Designing a minibinder against a DUF3775 domain-containing protein

The target is a DUF3775 domain-containing protein from Robiginitomaculum sp., and the sequence used may be just one domain of it. Its site is a largely helical surface that mixes charged and nonpolar side chains. All structures and binding outcomes here are computed, and none is measured.

Target sequence: MVNMEISPDLVNAIIEHAHAFDVKEAETDPDSGSNPTDDGDLDVLQDTPGDLTGADLRAVIEALNVDQAAELVALMWIGRGEYDGQEWAHAVKRARERATGPTSRYLMGVPMLGDYLQDGLQAVLDAGVRDDA

Starting binder, 67 residues: SDEFIDRLSEAEARRMIEEIWREDLGVSPEKIERNFRRMSGFSERRALRWVLFDLLWRRGLELRRRR

The two are predicted to dock like this:
């Protein structure tokens, strides 16, 4: 039986934070050349002074346990179309294998993260991945 | 940073991303187009390089897993 450890309510809260962060990132448009594995450049993107939207998003993601964090990555990949919603368990397994650094650092670099999380959540719910609450 | 990816033109990076999404991951053409449209609200050079690096890194992990 395929279930989500992270509740849809928590995912929706993260999506709201991610949408706010996506708007801020688009307006800033820093051409720093960051990538997912480059620690120095990634830190610059996440540490804009006076910008609490990044800190809020980071804090919510960092509060997740390891299973929930992998599920959040899988939702983003499904939203980006790299897995369909029926491939939930497989996508989560691959996300756990990908976890080579902080999940917050990885996800906060994804352009339009909030849209992908929203699309991914919808796809898994449509595929019958259940939240029995 | 990855010097190979940094040297790619935007068009080259877009082509490589499209190929990986289409050939390796089976992303539909509609979703590939949507994904690129979502990047256009950001610095496209940064967004393309970030996505390409992520996809190439994941391809490498996939190959290592099969050993």
């Amino acid at each position: 039986m395929v279930n989500m450890e992270i509740s849809p309510d928590l995912v929706n809260a993260i999506i709201e934070h991610a949408h706010a962060f996506d708007v801020k990132e688009a307006e800033t448009d820093p051409d720093s050349g960051s990538n997912p594995t480059d620690d120095g450049d990634l830190d610059v993107l996440q540490d804009t002074p006076g910008d609490l939207t990044g800190a809020d998003l980071r804090a919510v993601i960092e509060a997740l346990n390891v299973d929930q964090a992998a599920e959040l990555v899988a939702l983003m990949w499904i939203g980006r179309g790299e897995y369909d919603g029926q491939e939930w368990a497989h996508a989560v397994k691959r996300a756990r294998e990908r976890a080579t650094g902080p999940t917050s650092r990885y996800l906060m670099g994804v352009p339009m993260l909030g849209d992908y999380l929203q699309d991914g959540l919808q796809a898994v719910l449509d595929a019958g991945v259940r939240d029995d609450a | 940073s990855d010097e190979f990816i940094d040297r790619l033109s935007e068009a080259e990076a877009r082509r490589m991303i499209e190929e990986i999404w289409r050939e390796d991951l089976g992303v539909s053409p509609e979703k590939i187009e949507r994904n690129f449209r979502r990047m256009s609200g950001f610095s496209e050079r940064r967004a393309l390089r970030w996505v390409l690096f992520d996809l190439l890194w994941r391809r490498g992990l996939e190959l290592r897993r099969r050993r």

Initially, the binder's helix 2 and following loop rest on target R80, G81 and E82. Helix 3 reaches target Y116 and D119, and helix 4 runs past target P111, Y106, R98 and R94. Each design modifies the incumbent, the best design so far, and is compared with it. Replacements are always in the binder.

R65W is predicted to be tolerated, with little change. At the end of helix 4, binder R65 sits near the like-charged target R94. Tryptophan removes that pairing but only grazes R94, so it seems to add little. The starting design remains the incumbent.

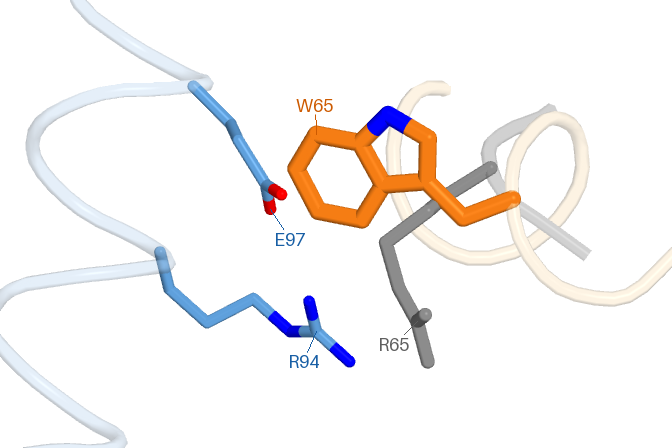
R65W near target R94 and E97, with the old side chain gray, the new one orange and target residues blue. Each close-up shows one of several predicted models, with close polar atoms joined by dashes; only those that persist from model to model count as bonds in the text.

W50R+G60E is predicted to be advantageous and becomes the incumbent. In helix 4, binder W50 lies against target Y106, G109 and V110, whereas arginine only brushes M108 and G109. Position 60 makes no lasting target contact before or after. The contacts do not explain the gain, and neither replacement can be credited alone.

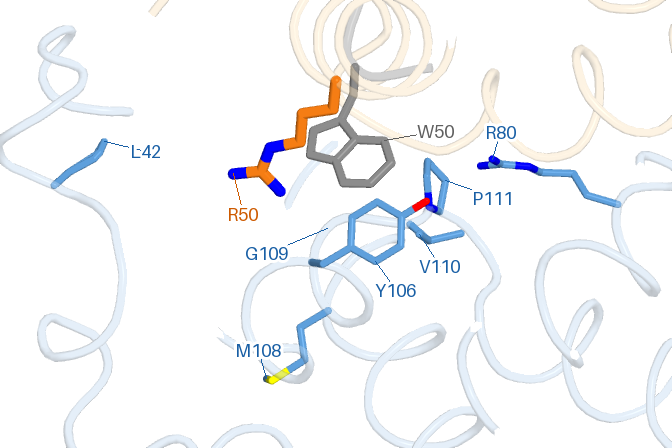
W50R with target residues including Y106, M108, G109 and V110.

N35K is expected to hurt greatly. Binder N35, in helix 3, hydrogen-bonds to the backbone of target R80 and to Y116, against which it also rests. With lysine, no reliable complex is modelled. A short amide can both donate and accept hydrogen bonds, and a longer, charged side chain probably cannot reproduce that fit.

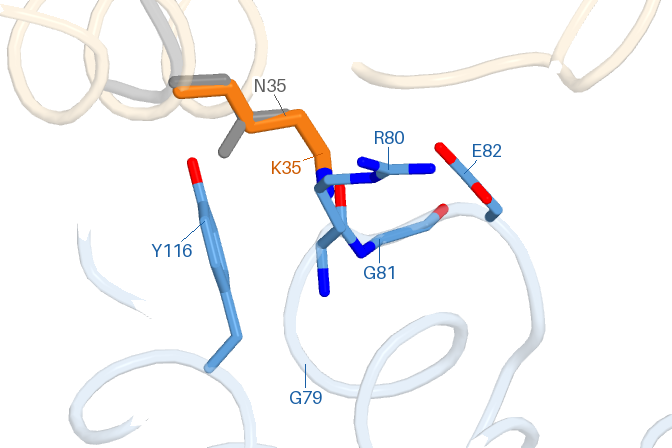
N35K laid onto the earlier pose, near target R80 and Y116.

R38F+A47V is predicted to be severely damaging. Binder R38, in helix 3, lies along target M112, D115 and Y116 and forms salt bridges to D115 and D119. Binder A47, in helix 4, touches target P111. The variant has no dependable pose, and either lost charge pairing or crowding by valine could be responsible.

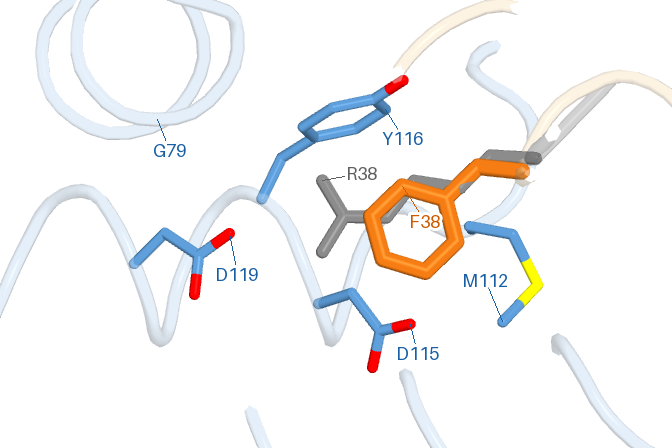
R38F laid onto the earlier pose, near target M112, D115, Y116 and D119.

For N35Y+E62Q, the predicted damage is again large, and the binder's placement becomes uncertain. Tyrosine is much bulkier than the amide that links target R80 and Y116, while glutamine removes the charge with which helix 4 pairs with target R94. The effects cannot be separated, though the result agrees with position 35 needing a compact side chain.

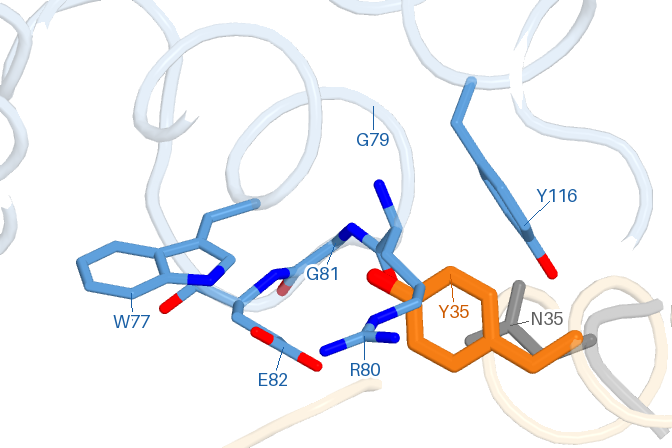
N35Y laid onto the earlier pose, near target R80, E82 and Y116.

L55K is expected to hurt badly. Binder L55, in helix 4, only skims target E82, yet lysine leaves the complex without a trustworthy model. So faint a contact does not explain this. The leucine may instead support the binder's own fold, where a charge would be costly to bury.

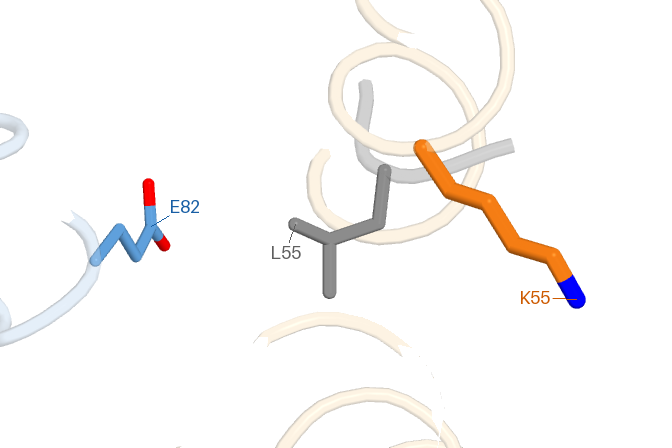
L55K laid onto the earlier pose, beside target E82.

R38E+R46E is predicted to be very damaging, yielding no convincing pose. Glutamate at 38 would face target D115 and D119, plausibly turning attraction into repulsion. Binder R46, in helix 4, pairs with target E25 in the starting design but has no consistent contact in the incumbent. That makes position 38 the likelier cause, without proving it.

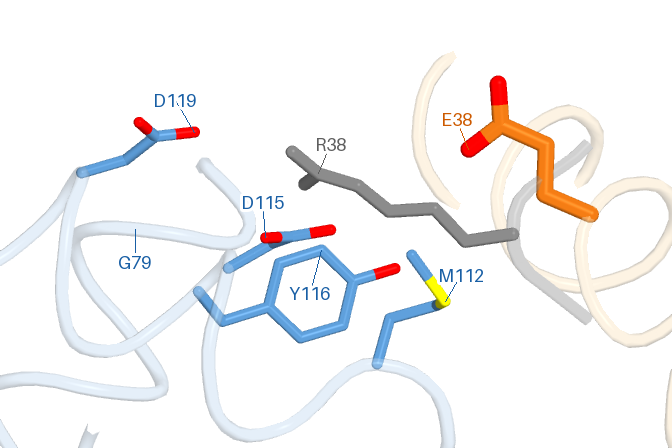
R38E with target M112, D115, Y116 and D119.

R34Y+E62R is expected to hurt severely. Binder R34, in helix 3, hydrogen-bonds to the backbone of target G79 and pairs with D119, a salt bridge that tyrosine cannot make. Arginine at 62 would meet a like charge in target R94. No reliable arrangement emerges, and either replacement could be the reason.

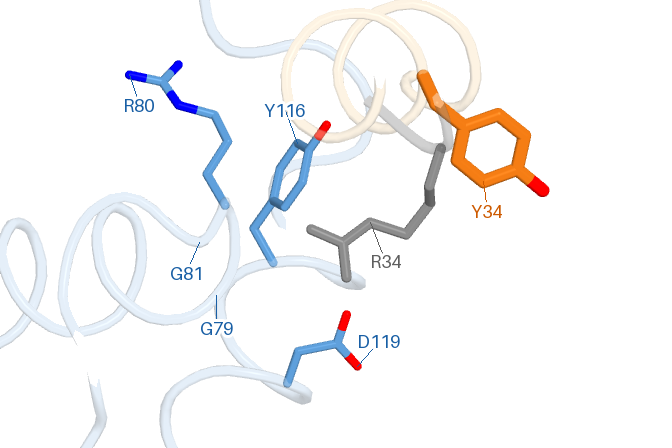
R34Y laid onto the earlier pose, near target G79 and D119.

R65Q is predicted to be tolerated, about level with the incumbent, and is not kept. Glutamine trades arginine's contact with target R94 for a hydrogen bond to the backbone of E97. Since tryptophan also makes little difference, this position appears to contribute little.

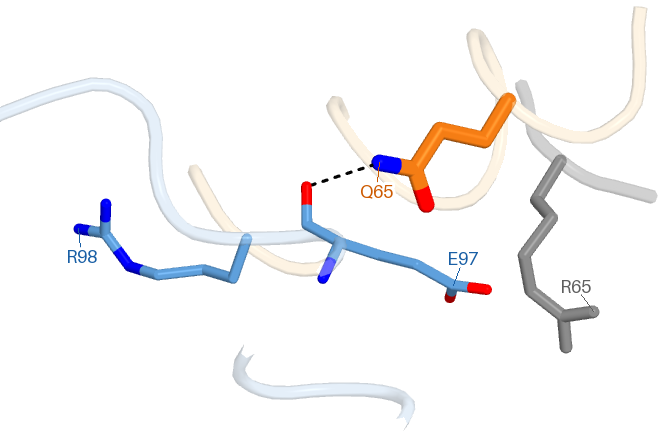
R65Q near target E97 and R98, with the old binder laid onto the new pose.

F42Y is expected to help and joins W50R+G60E in the incumbent. Binder F42, in the loop between helices 3 and 4, rests on target E25 and M112. Tyrosine keeps those contacts, touches P111 and hydrogen-bonds to the M112 backbone. The likely benefit is that a hydroxyl supplies a polar anchor while the ring keeps its packing.

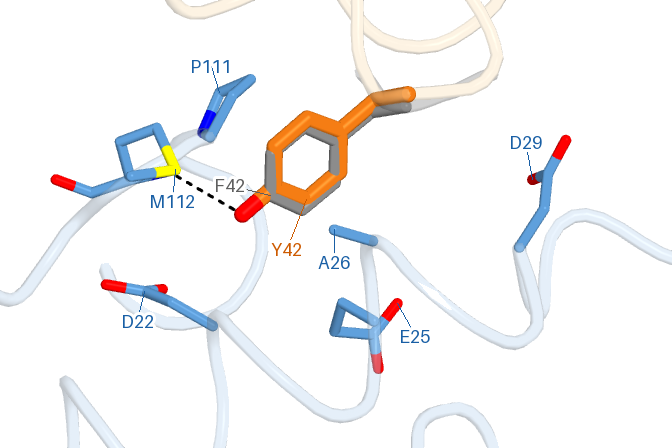
F42Y with target residues including E25, P111 and M112.

V27S+E62R is predicted to be heavily damaging, with no credible pose. Binder V27, in the loop after helix 2, covers target G81 and E82, and serine offers less nonpolar surface. The charge reversal facing target R94 recurs here, which casts suspicion on E62R, although it is never tested alone.

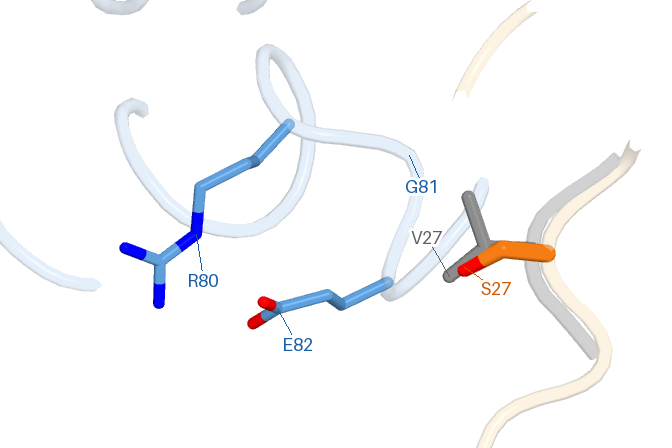
V27S laid onto the earlier pose, near target R80, G81 and E82.

R59F is expected to hurt. Neither side chain at this helix 4 position holds a steady target contact. Elsewhere, binder W57 gains contact with target R98, while binder R34 loses its hydrogen bond to the G79 backbone. The cost may therefore be indirect, through a shift in how the binder sits.

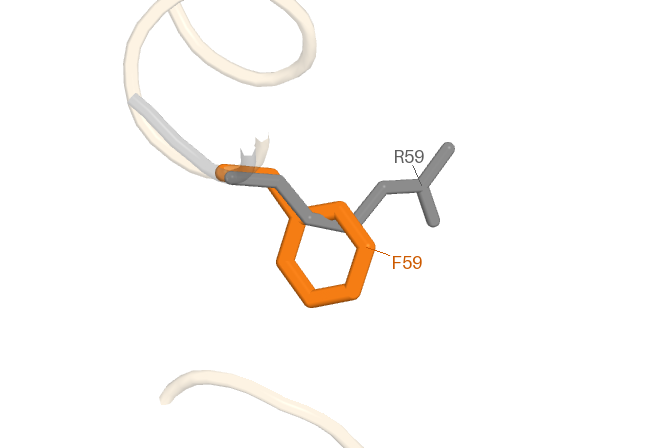
R59F, with no target residue close enough to be drawn.

W57E+R59F is predicted to be damaging. Binder W57, in helix 4, lies against target T100, whereas glutamate barely reaches T100 or R98 and forms no salt bridge. F59 again stays clear of the target. Because R59F is unfavorable alone, the effect of losing the tryptophan is unclear.

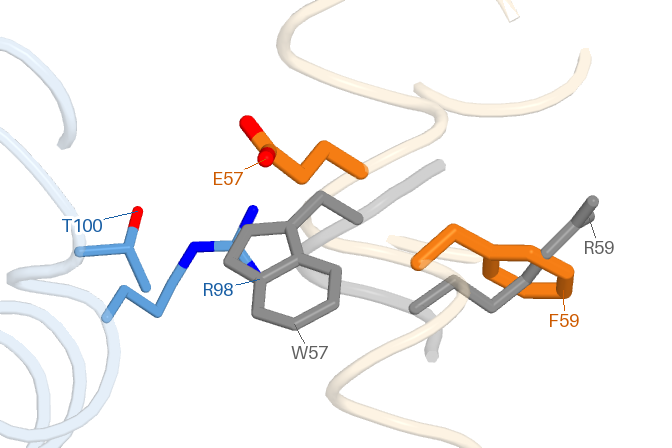
W57E+R59F with target R98 and T100.

L55K, now on the incumbent carrying Y42, is again expected to hurt greatly. The leucine still only grazes target E82, and lysine again gives no dependable pose. The repeat strengthens the inference that L55 has a structural role.

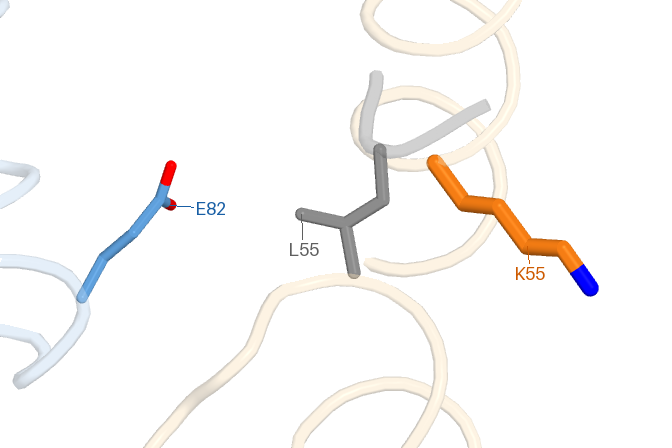
L55K beside target E82.

E10D+R38L is predicted to be damaging. Position 10, in helix 2, has no stable target contact in either form. Leucine at 38 rests on target M112, D115 and Y116 but cannot keep the salt bridge to D119. Binder K31 gains contact with target R80 and G81, and binder R46 pairs with E25. However, binder R34 and Y42 lose their hydrogen bonds to the target backbone, and R50 leaves G109. Nonpolar packing seems a poor substitute for the arginine, though E10D may contribute.

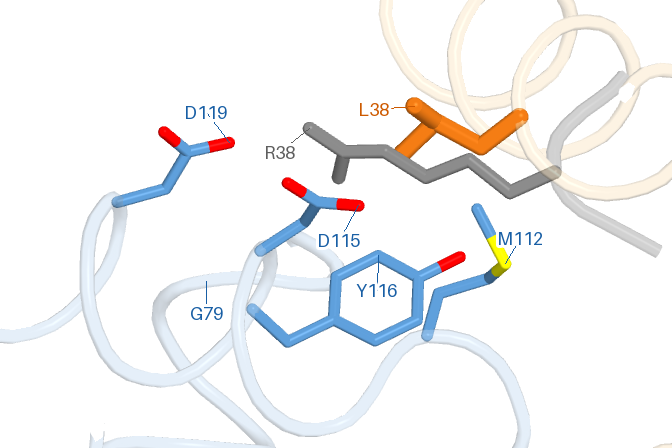
R38L with target M112, D115, Y116 and D119.

L25R+R58K is expected to hurt severely, and no reliable pose is found. Binder L25, in helix 2, rests on target E82. Binder R58, in helix 4, lies on target W77 and pairs with E82, despite the nearby R80. Lysine keeps the charge but lacks arginine's flat, multi-donor end. Either that difference or the loss of leucine's packing could matter.

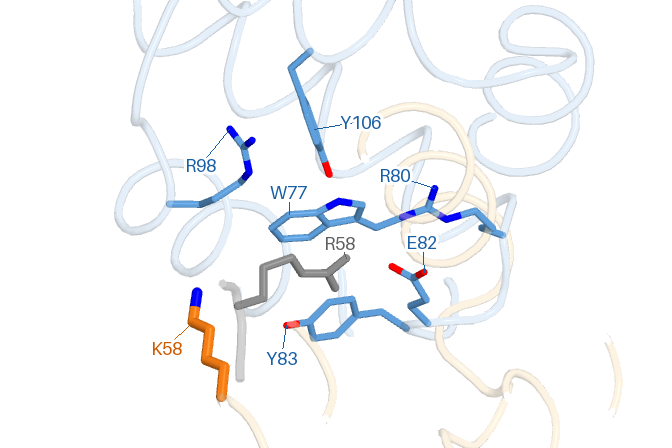
R58K laid onto the earlier pose, near target W77, R80 and E82.

R58Q+R59F is predicted to be damaging. Glutamine touches target W77 and Y106 but gives up the E82 salt bridge, and F59 now reaches target W77, E82 and Y83. Binder R50 and W57 gain hydrogen bonds to target Y106 and R98, respectively, while L61, E62 and R65 lose their contacts around R98 and R94. Helix 4 appears to reseat without net benefit, though R59F already carries a cost alone.

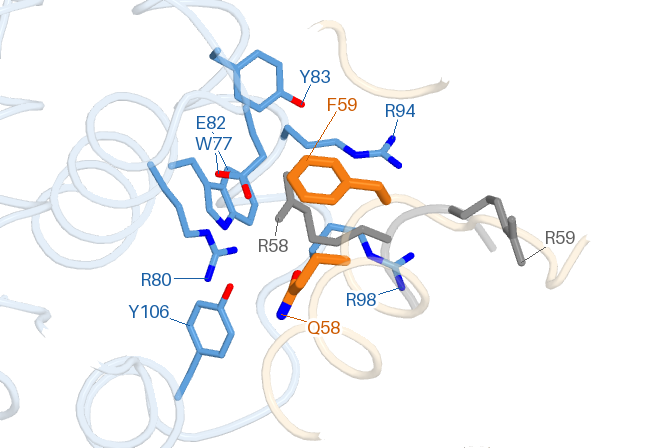
R58Q+R59F with target residues including W77, E82, Y83 and Y106.

With R38L+R59F, the predicted damage is large. Leucine again packs against target M112, D115 and Y116 without pairing with D119, and F59 has no lasting contact. Binder K31 settles against target G79, R80 and G81, while R34 loses its bond to G79. The drop exceeds that for R59F alone, suggesting that removing R38 adds its own cost.

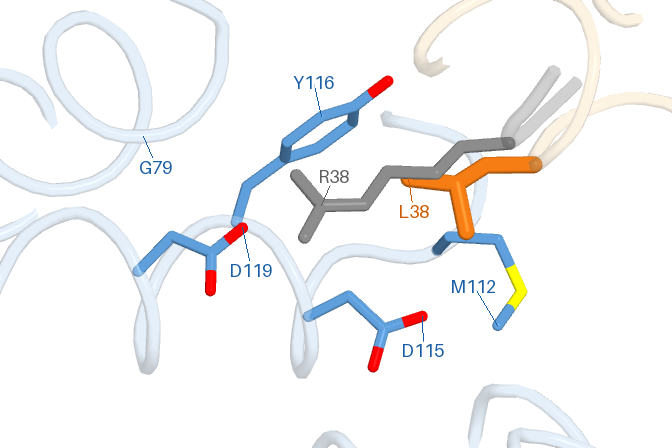
R38L near target M112, D115, Y116 and D119.

M39F+R58A is expected to hurt greatly. In helix 3, phenylalanine keeps methionine's contact with target P111 and adds Y116. Alanine at 58 abandons target W77 and E82 and only brushes R98. Binder R46 gains a salt bridge to target E25 and R50 meets P111, but R38 loses its packing on M112 and Y42 its hydrogen bond there. Both the missing arginine and the added bulk are plausible causes.

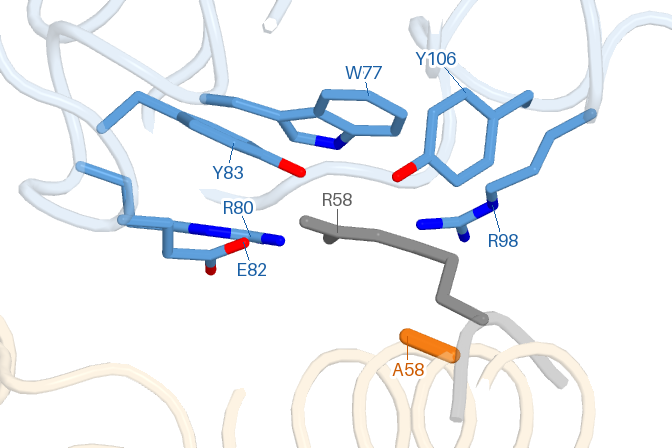
R58A with target residues including W77, E82 and R98.

The best design overall is W50R+G60E+F42Y, which is predicted to bind better than the start and has a confidently modelled interface.

Final sequence: SDEFIDRLSEAEARRMIEEIWREDLGVSPEKIERNFRRMSGYSERRALRRVLFDLLWRRELELRRRR

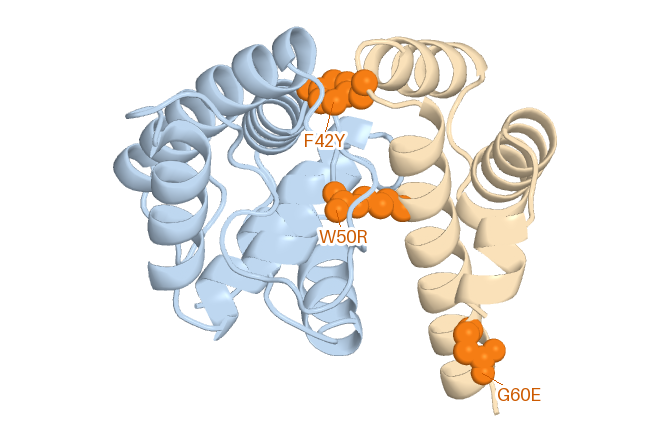
The final complex, with the target pale blue, the binder pale orange and side chains that differ from the start as orange spheres.

For this target, the predictions favor a compact amide at binder 35 between target R80 and Y116, arginine at 38 facing D119, and tyrosine at 42 to pack on M112 and bond to its backbone. Arginines at binder 34 and 58 and glutamate at 62 also look worth keeping, for their pairing with target D119, E82 and R94, although they are replaced only in combinations. The same caution applies to the nonpolar L25 and V27 over target E82, and to the benefit of R50 with E60. Binder W21 on target R80 and E82, and D54 between target R80, R98 and Y106, also carry the modelled interface but are untested.

Binder position 65 accepts varied side chains. The predictions disfavor long or bulky residues at 35, acidic or nonpolar ones at 38, lysine at 55 and phenylalanine at 59, even though the last two positions have little or no contact with the target in the best design.